# Editing a helical minibinder against a SnoaL-like protein

The target was a SnoaL-like domain-containing protein from Streptomyces, possibly a single domain of it, and the starting design was a minibinder of 65 residues.

Target sequence: MDDTPAHVVEAAFRHYRSQDREAALPLYADDFTFTSPQDDHIDKAAFFERCFPTADRLTEQRLLHVTPADQEVVFAHYEYELTTGERHRNVEAITVRDGLIREVQVFFGGKV

Starting design: SSIEATIEFLERQRVELQRELREAEEERANGDDSDALDARIDQLKFMLSDAEYRLKKAREAERAQ

Here is the predicted structure of the unmutated complex.
Amino acid sequence: MDDTPAHVVEAAFRHYRSQDREAALPLYADDFTFTSPQDDHIDKAAFFERCFPTADRLTEQRLLHVTPADQEVVFAHYEYELTTGERHRNVEAITVRDGLIREVQVFFGGKV
Amino acid sequence: SSIEATIEFLERQRVELQRELREAEEERANGDDSDALDARIDQLKFMLSDAEYRLKKAREAERAQ
């Protein structure tokens, strides 16, 4: 597994899109937390139960930029289309340490 | 089970988002036509639709166990 922060993030997005839970799980630290406008520091188990299984809602997802911000933080800027035809953009601030995702914070960018 | 707890959590979240959306729409009806309120209403609609989709998936998972 390529463990540069950007490559780990790109792999996580691929496994989400393919719904490959077995491949996704080892990318995340055991003490991982996930935060979004709807989730307040939920743990790895809750993330994989509540958030991960939702990929078939997307008809398209495009990674626009995957940008290292410092030694541990990567920003992922992406656009997606829902089965309704509605298009959205998000940013995620993703902390990668020792080749593992330790924290994700999601910022909804609104409708395109 | 954890899936039952997730469903219960998501149901509460949906109710709260519905309430927030109603309140924001009432502010609009009471004369607030700001861009900031429009953006908040759009975001609440999206968050509600996302919560409803998570709930759908959780209920599907419950039926499969």
């Amino acid at each position: 597994m390529d463990d540069t922060p950007a490559h780990v993030v790109e792999a996580a997005f691929r496994h989400y899109r393919s719904q490959d839970r077995e491949a996704a799980l080892p990318l995340y630290a055991d003490d991982f937390t996930f935060t979004s406008p709807q989730d307040d520091h939920i743990d790895k188990a809750a993330f994989f139960e509540r958030c991960f299984p939702t990929a078939d809602r997307l008809t398209e997802q495009r990674l626009l930029h995957v940008t290292p911000a410092d030694q541990e933080v990567v920003f992922a800027h992406y656009e997606y289309e829902l089965t309704t035809g509605e298009r959205h953009r998000n940013v995620e601030a993703i902390t990668v340490r020792d080749g593992l995702i330790r924290e994700v914070q999601v910022f909804f960018g609104g409708k395109v | 089970s954890s899936i039952e707890a997730t469903i219960e959590f998501l149901e509460r979240q949906r109710v709260e988002l519905q309430r927030e959306l109603r309140e924001a729409e009432e502010e609009r009806a009471n004369g607030d036509d700001s861009d900031a309120l429009d953006a908040r209403i759009d975001q609440l609609k999206f968050m509600l639709s996302d919560a409803e989709y998570r709930l759908k998936k959780a209920r599907e998972a419950e039926r499969a166990q």

All structures and binding effects described here were computed, and none should be taken as an experimental result.

The starting design met the target with two helices. On the binder's helix 1, I3 and T6 touched target E49, F9 lay against target R50, and Q13 hydrogen-bonded to the backbone of target Q38, in a loop. On helix 2, F46 nestled among target Y80, L82, H88 and F108, while M47 rested against target P37, Q38 and F108. Farther along, binder S49, D50, Y53, R54 and K57 made mostly polar contacts with target D39, D56 and R57.

Each round made one edit to the best design so far and was judged against that design.

## Round 1: T6→S

All told, the T6→S variant was predicted to bind the target far more strongly than the starting design. On helix 1, T6 had leaned against target E49 and hydrogen-bonded to it. Serine kept that bond, added one to target R50, and settled against R50 instead. Removing threonine's methyl group may have let the hydroxyl fit between these neighboring residues of a target helix. The edit was carried forward.

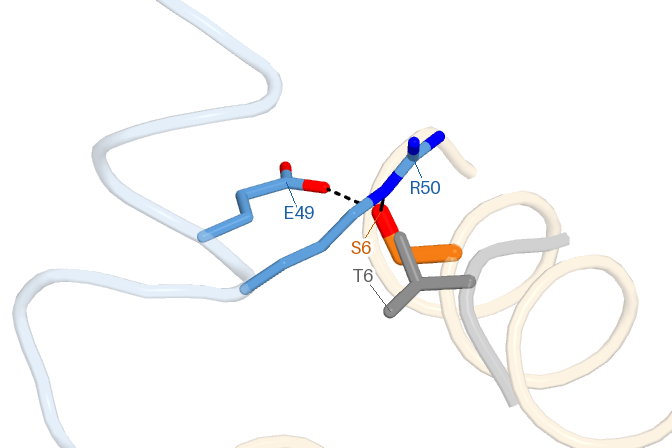
T6→S beside target E49 and R50, with the old side chain in gray, the new one in orange and target residues in blue. Each close-up shows one of several predicted models, with close polar atoms joined by dashes; some don't hold up in repeat predictions, and the text doesn't count them.

## Round 2: S2→A

The S2→A variant was predicted to be a much worse binder than the best design so far. In that design S2, at the start of helix 1, hydrogen-bonded to target E49. Alanine has no hydroxyl to offer, and the variant could not be placed reliably on the target. The lost bond may have mattered, though serine can also stabilize the first turn of a helix. S2 was kept.

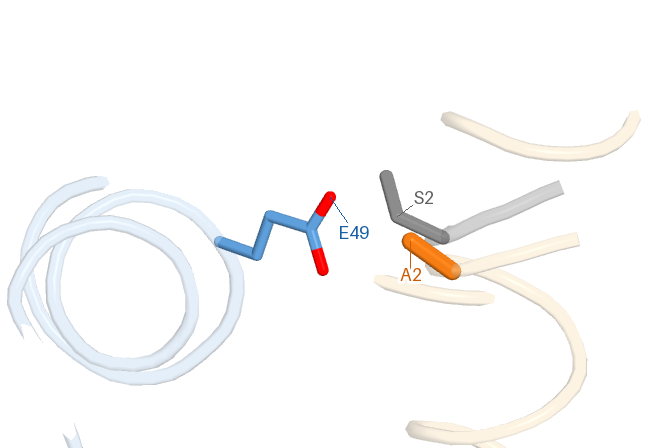
S2→A shown with target E49.

## Round 3: D50→Y

With D50→Y, the binder was expected to bind far less tightly. D50, on helix 2, had rested against target Q38 and formed a salt bridge with target R57. The tyrosine variant had no dependable bound arrangement, so its contacts could not be read. A large ring was plausibly too much for a position in the middle of the interface. The edit was dropped.

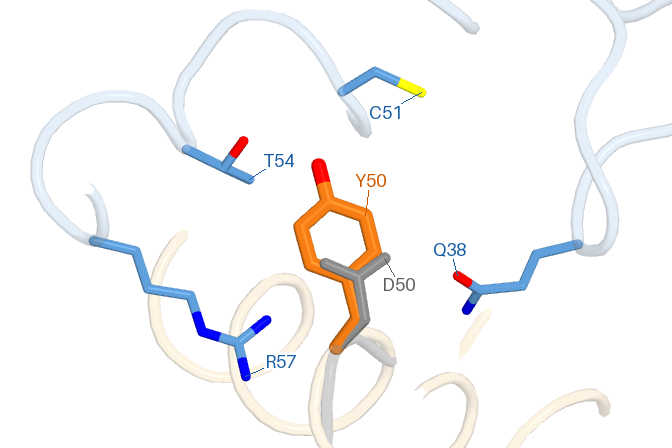
The D50→Y variant laid onto the earlier design's pose, with target Q38, C51, T54 and R57.

## Round 4: S49→Y

When we introduced S49→Y, we saw much tighter predicted binding. On helix 2, serine had made a hydrogen bond to target R57. Tyrosine reached farther and lay against target L82 and T84, at the end of a strand and in the following loop. Binder Y53 also gained contact with target D56, and binder K57 with target T54. The ring probably covered surface that serine could not reach, extending the nonpolar patch around binder F46. The best design so far now carried T6→S + S49→Y.

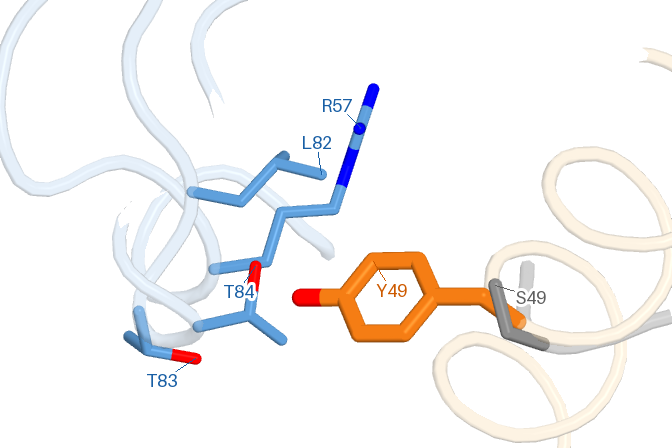
S49→Y among target R57, L82, T83 and T84.

## Round 5: Y49→A

Here Y49→A sharply lowered predicted binding. Alanine gave up the contacts with target L82 and T84 and only grazed target R57. The losses spread to both helices: binder I3 lost its backbone hydrogen bond to target E49, S6 lost its packing against that residue, and Y53 no longer pressed against target D56. This suggested that the tyrosine helped seat the whole binder. Y49 stayed.

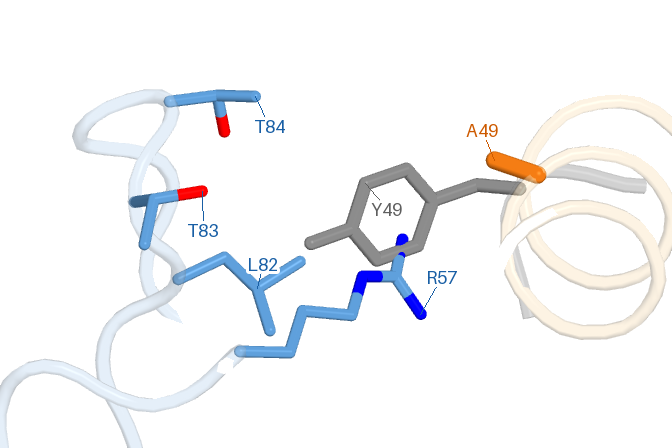
Y49→A among target R57, L82, T83 and T84.

## Round 6: Q13→S

All told, the Q13→S variant was predicted to bind more weakly. Q13 had reached from helix 1 to hydrogen-bond with the backbone of target Q38, whereas serine made no lasting contact with the target. Although polar, it was probably too short to span the gap. Q13 was retained.

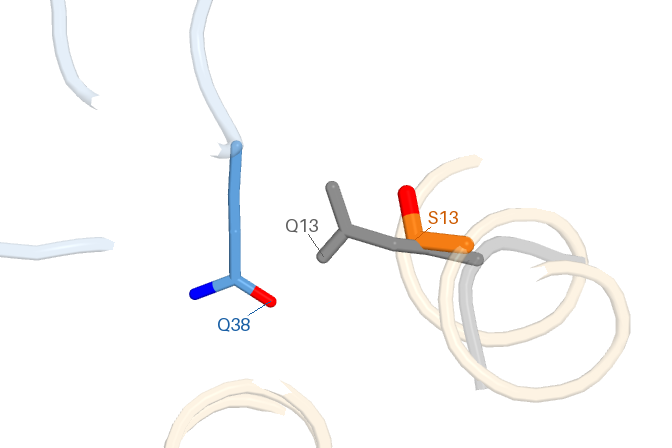
Q13→S shown with target Q38.

## Round 7: K57→A

The K57→A variant came out as a far worse predicted binder than the best design so far. Toward the end of helix 2, K57 had stretched along target P53 and T54 and formed a salt bridge with target D56. With alanine, the binder's position on the target became uncertain. Lysine offers both a hydrocarbon stem and a positive tip, and this edit could not tell which was missed more. K57 stayed.

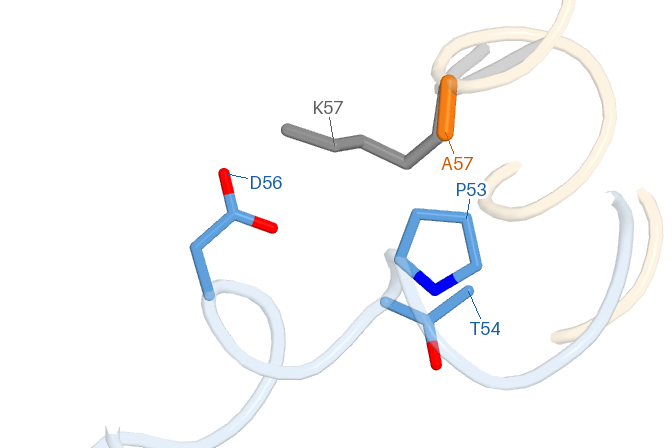
K57→A beside target P53, T54 and D56.

## Round 8: Q43→L

With Q43→L, the binder was expected to bind much less tightly. Q43, on helix 2, had made no persistent contact with the target, yet the leucine variant yielded no trustworthy complex. The contacts did not explain this result. The edit was discarded.

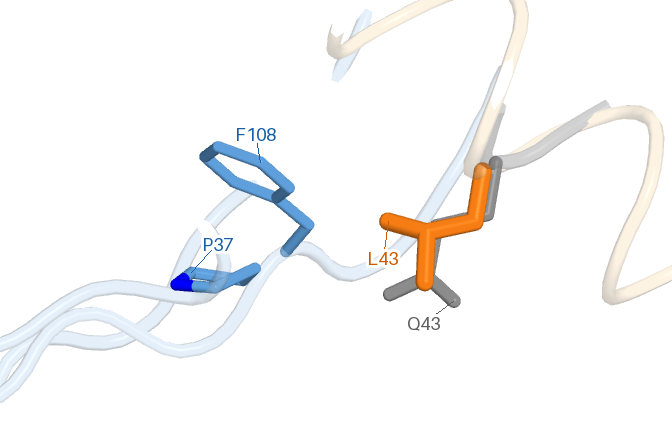
The Q43→L variant laid onto the earlier design's pose, with target P37 and F108.

## Round 9: M47→E

Introducing M47→E gave looser predicted binding. M47, on helix 2, had lain against target P37 and Q38, with a backbone hydrogen bond to Q38. Glutamate preserved both interactions with Q38 but lost P37. On helix 1, the hydrogen bond to target E49 passed from binder S2 to S1. A charged carboxylate was likely a poorer neighbor for the proline ring than methionine's flexible, nonpolar chain. M47 was kept.

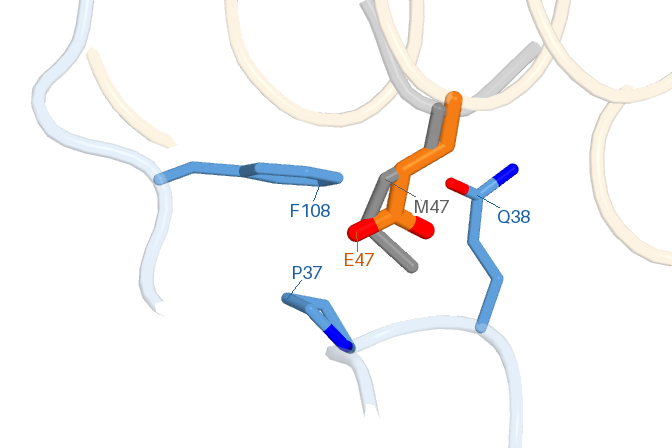
M47→E near target P37, Q38 and F108.

## Round 10: F9→W

Here F9→W lowered predicted binding by a large margin. Tryptophan lay against target R50, as phenylalanine had, but its neighbors on helix 1 suffered. Binder S6 lost its packing against target E49, and binder Q13 lost its bond to the backbone of target Q38. The wider double ring may have nudged the helix out of position. F9 remained.

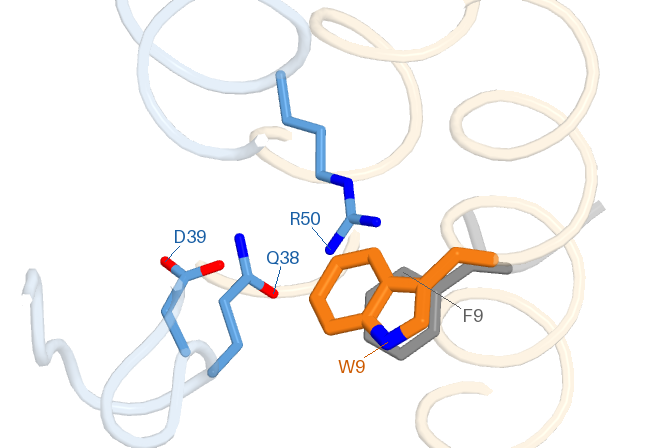
F9→W near target Q38, D39 and R50.

## Round 11: Q13→T

All told, the Q13→T variant was predicted to bind far more weakly. Threonine only brushed target Q38 and did not replace glutamine's hydrogen bond to its backbone. As with serine, short reach was the likely problem. Threonine's branched side chain is also less comfortable in a helix, which might account for the larger penalty. Q13 again stayed.

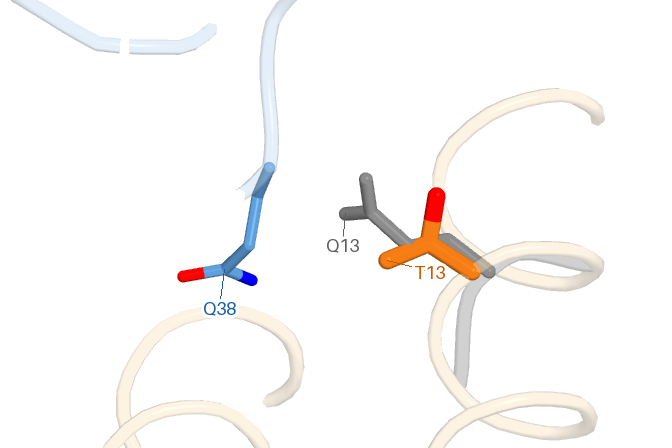
Q13→T shown with target Q38.

## Round 12: Y49→N

The Y49→N variant was predicted to be a much poorer binder than the best design so far. Like alanine, asparagine left target L82 and T84 and made only glancing contact with target R57. Binder D50 gained some packing against R57, while binder K57 lost touch with target T54. Serine, alanine and asparagine had all fared far worse than tyrosine, pointing to a need for size and reach that polarity alone could not meet. Y49 was retained.

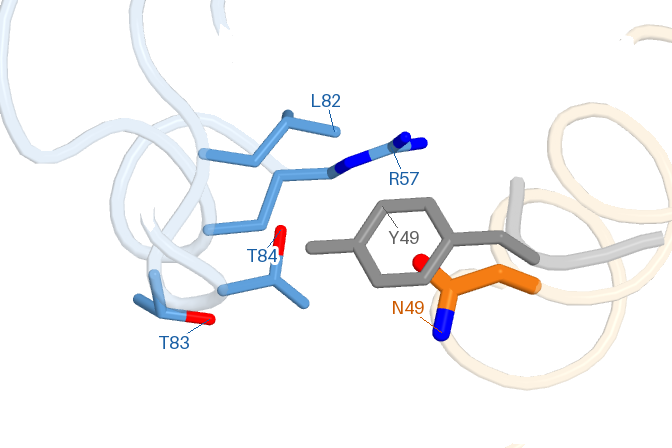
Y49→N among target R57, L82, T83 and T84.

## Round 13: D50→N

With D50→N, the binder was expected to bind more tightly. Aspartate had touched target Q38 and formed a salt bridge with target R57. Asparagine gave up the bridge and hydrogen-bonded to Q38, and binder K57 lost its contact with target T54. Unlike tyrosine, asparagine preserves aspartate's size. Its amide can also donate a hydrogen bond, and it may be easier to bury than a charge, which could have outweighed the losses. The best design so far became T6→S + S49→Y + D50→N.

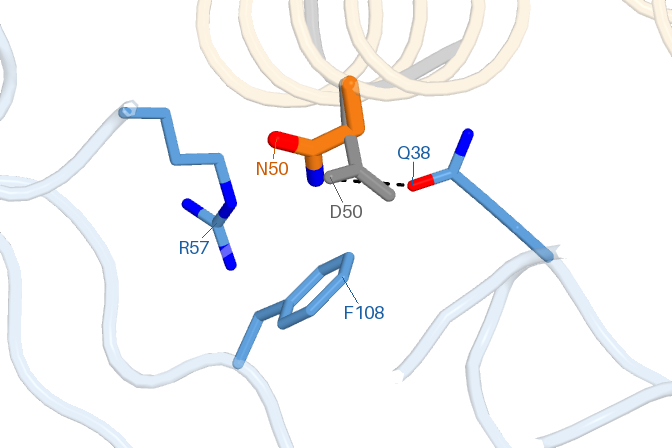
D50→N near target Q38, R57 and F108.

## Round 14: F9→Y

When we introduced F9→Y, predicted binding held about steady. Tyrosine kept phenylalanine's contact with target R50 and added a hydrogen bond to the backbone of target Q38. That bond may only have repaid the cost of taking the hydroxyl out of water. Together with the tryptophan result, this suggested that the position suited a single aromatic ring. The edit was not carried forward.

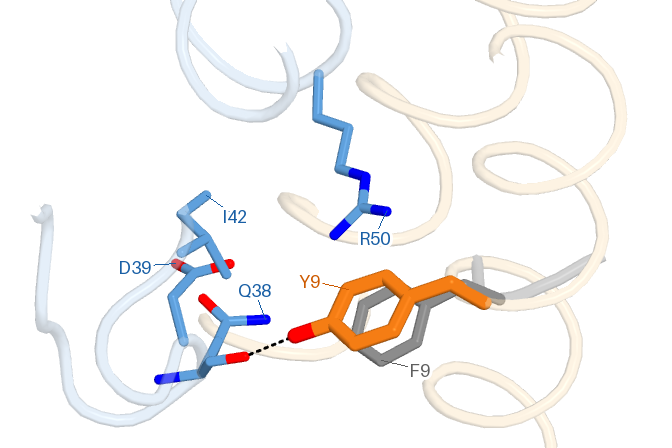
F9→Y near target Q38, D39, I42 and R50.

## Round 15: Y53→F

Here Y53→F left predicted binding essentially unchanged. On helix 2, Y53 had rested against target D56 and R57 and hydrogen-bonded to D56. Phenylalanine lost the bond but kept both packing contacts, so the hydroxyl appeared dispensable. With nothing gained, Y53 stayed.

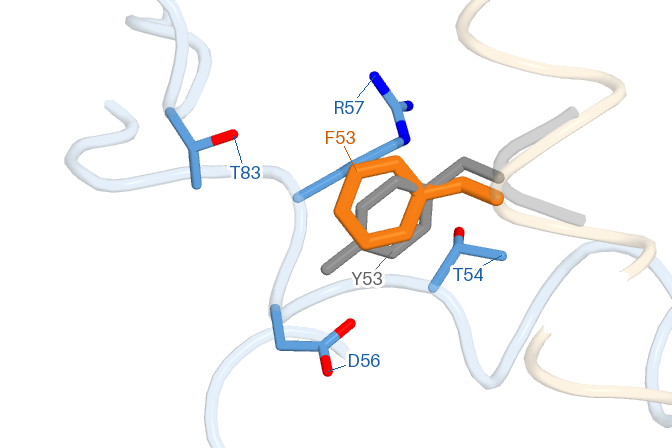
Y53→F beside target T54, D56, R57 and T83.

## Round 16: R54→Q

All told, the R54→Q variant was predicted to bind much more weakly. R54, on helix 2, had formed a salt bridge with target D39 and lain against target R50. No convincing bound position emerged for the variant. Glutamine is shorter and neutral, so it probably could not stand in for arginine opposite the aspartate. R54 was kept.

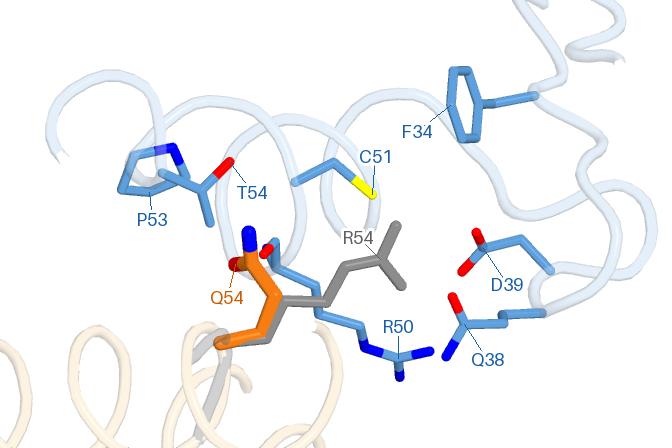
The R54→Q variant laid onto the earlier design's pose, with target residues including Q38, D39, R50 and T54.

## The final design

The best design overall came from round 13 and carried T6→S + S49→Y + D50→N.

Final design: SSIEASIEFLERQRVELQRELREAEEERANGDDSDALDARIDQLKFMLYNAEYRLKKAREAERAQ

It was predicted to bind far more strongly than the starting design, and its interface was modelled with confidence. In this complex, binder Y49 also lay against target R57 and hydrogen-bonded to target T83, while binder D42 formed a salt bridge with target K111.

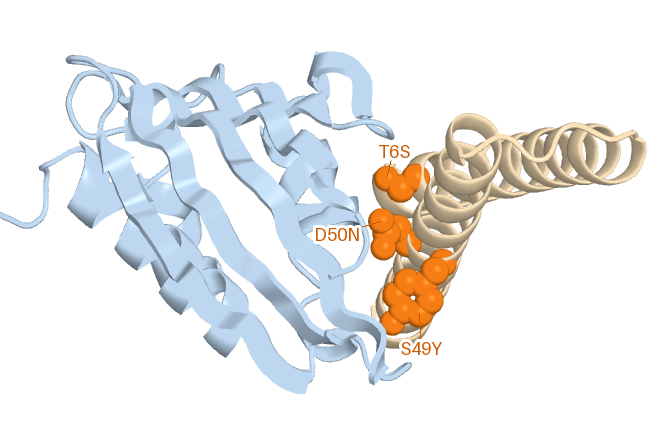
The whole final complex, with the target in pale blue, the binder in pale orange and side chains that differ from the start as orange spheres.

## What this target wants

On the binder's helix 2, the predictions favored a large aromatic side chain at 49 to reach target L82 and T84. They favored a compact, neutral amide at 50 facing target Q38, and methionine over glutamate at 47. Long, positive side chains were preferred at 54 and 57, opposite target D39 and D56 respectively. Tyrosine and phenylalanine served about equally at 53. Binder F46 occupied the patch formed by target Y80, L82, H88 and F108, but it was never edited, so its contribution went untested.

On helix 1, the predictions favored serine at 2 and 6 near target E49, a single aromatic ring at 9 against target R50, and glutamine at 13 to reach the backbone of target Q38.

The choices to avoid, according to the predictions, were short side chains at binder positions 13 and 49, excess bulk at 9 and 50, and loss of the positive residues at 54 and 57. Alanine at 2 was also disfavored, as was leucine at 43, the latter for no evident reason. Contacts alone were an imperfect guide: an added hydrogen bond brought no predicted gain at 9, while trading a salt bridge for a hydrogen bond was favored at 50.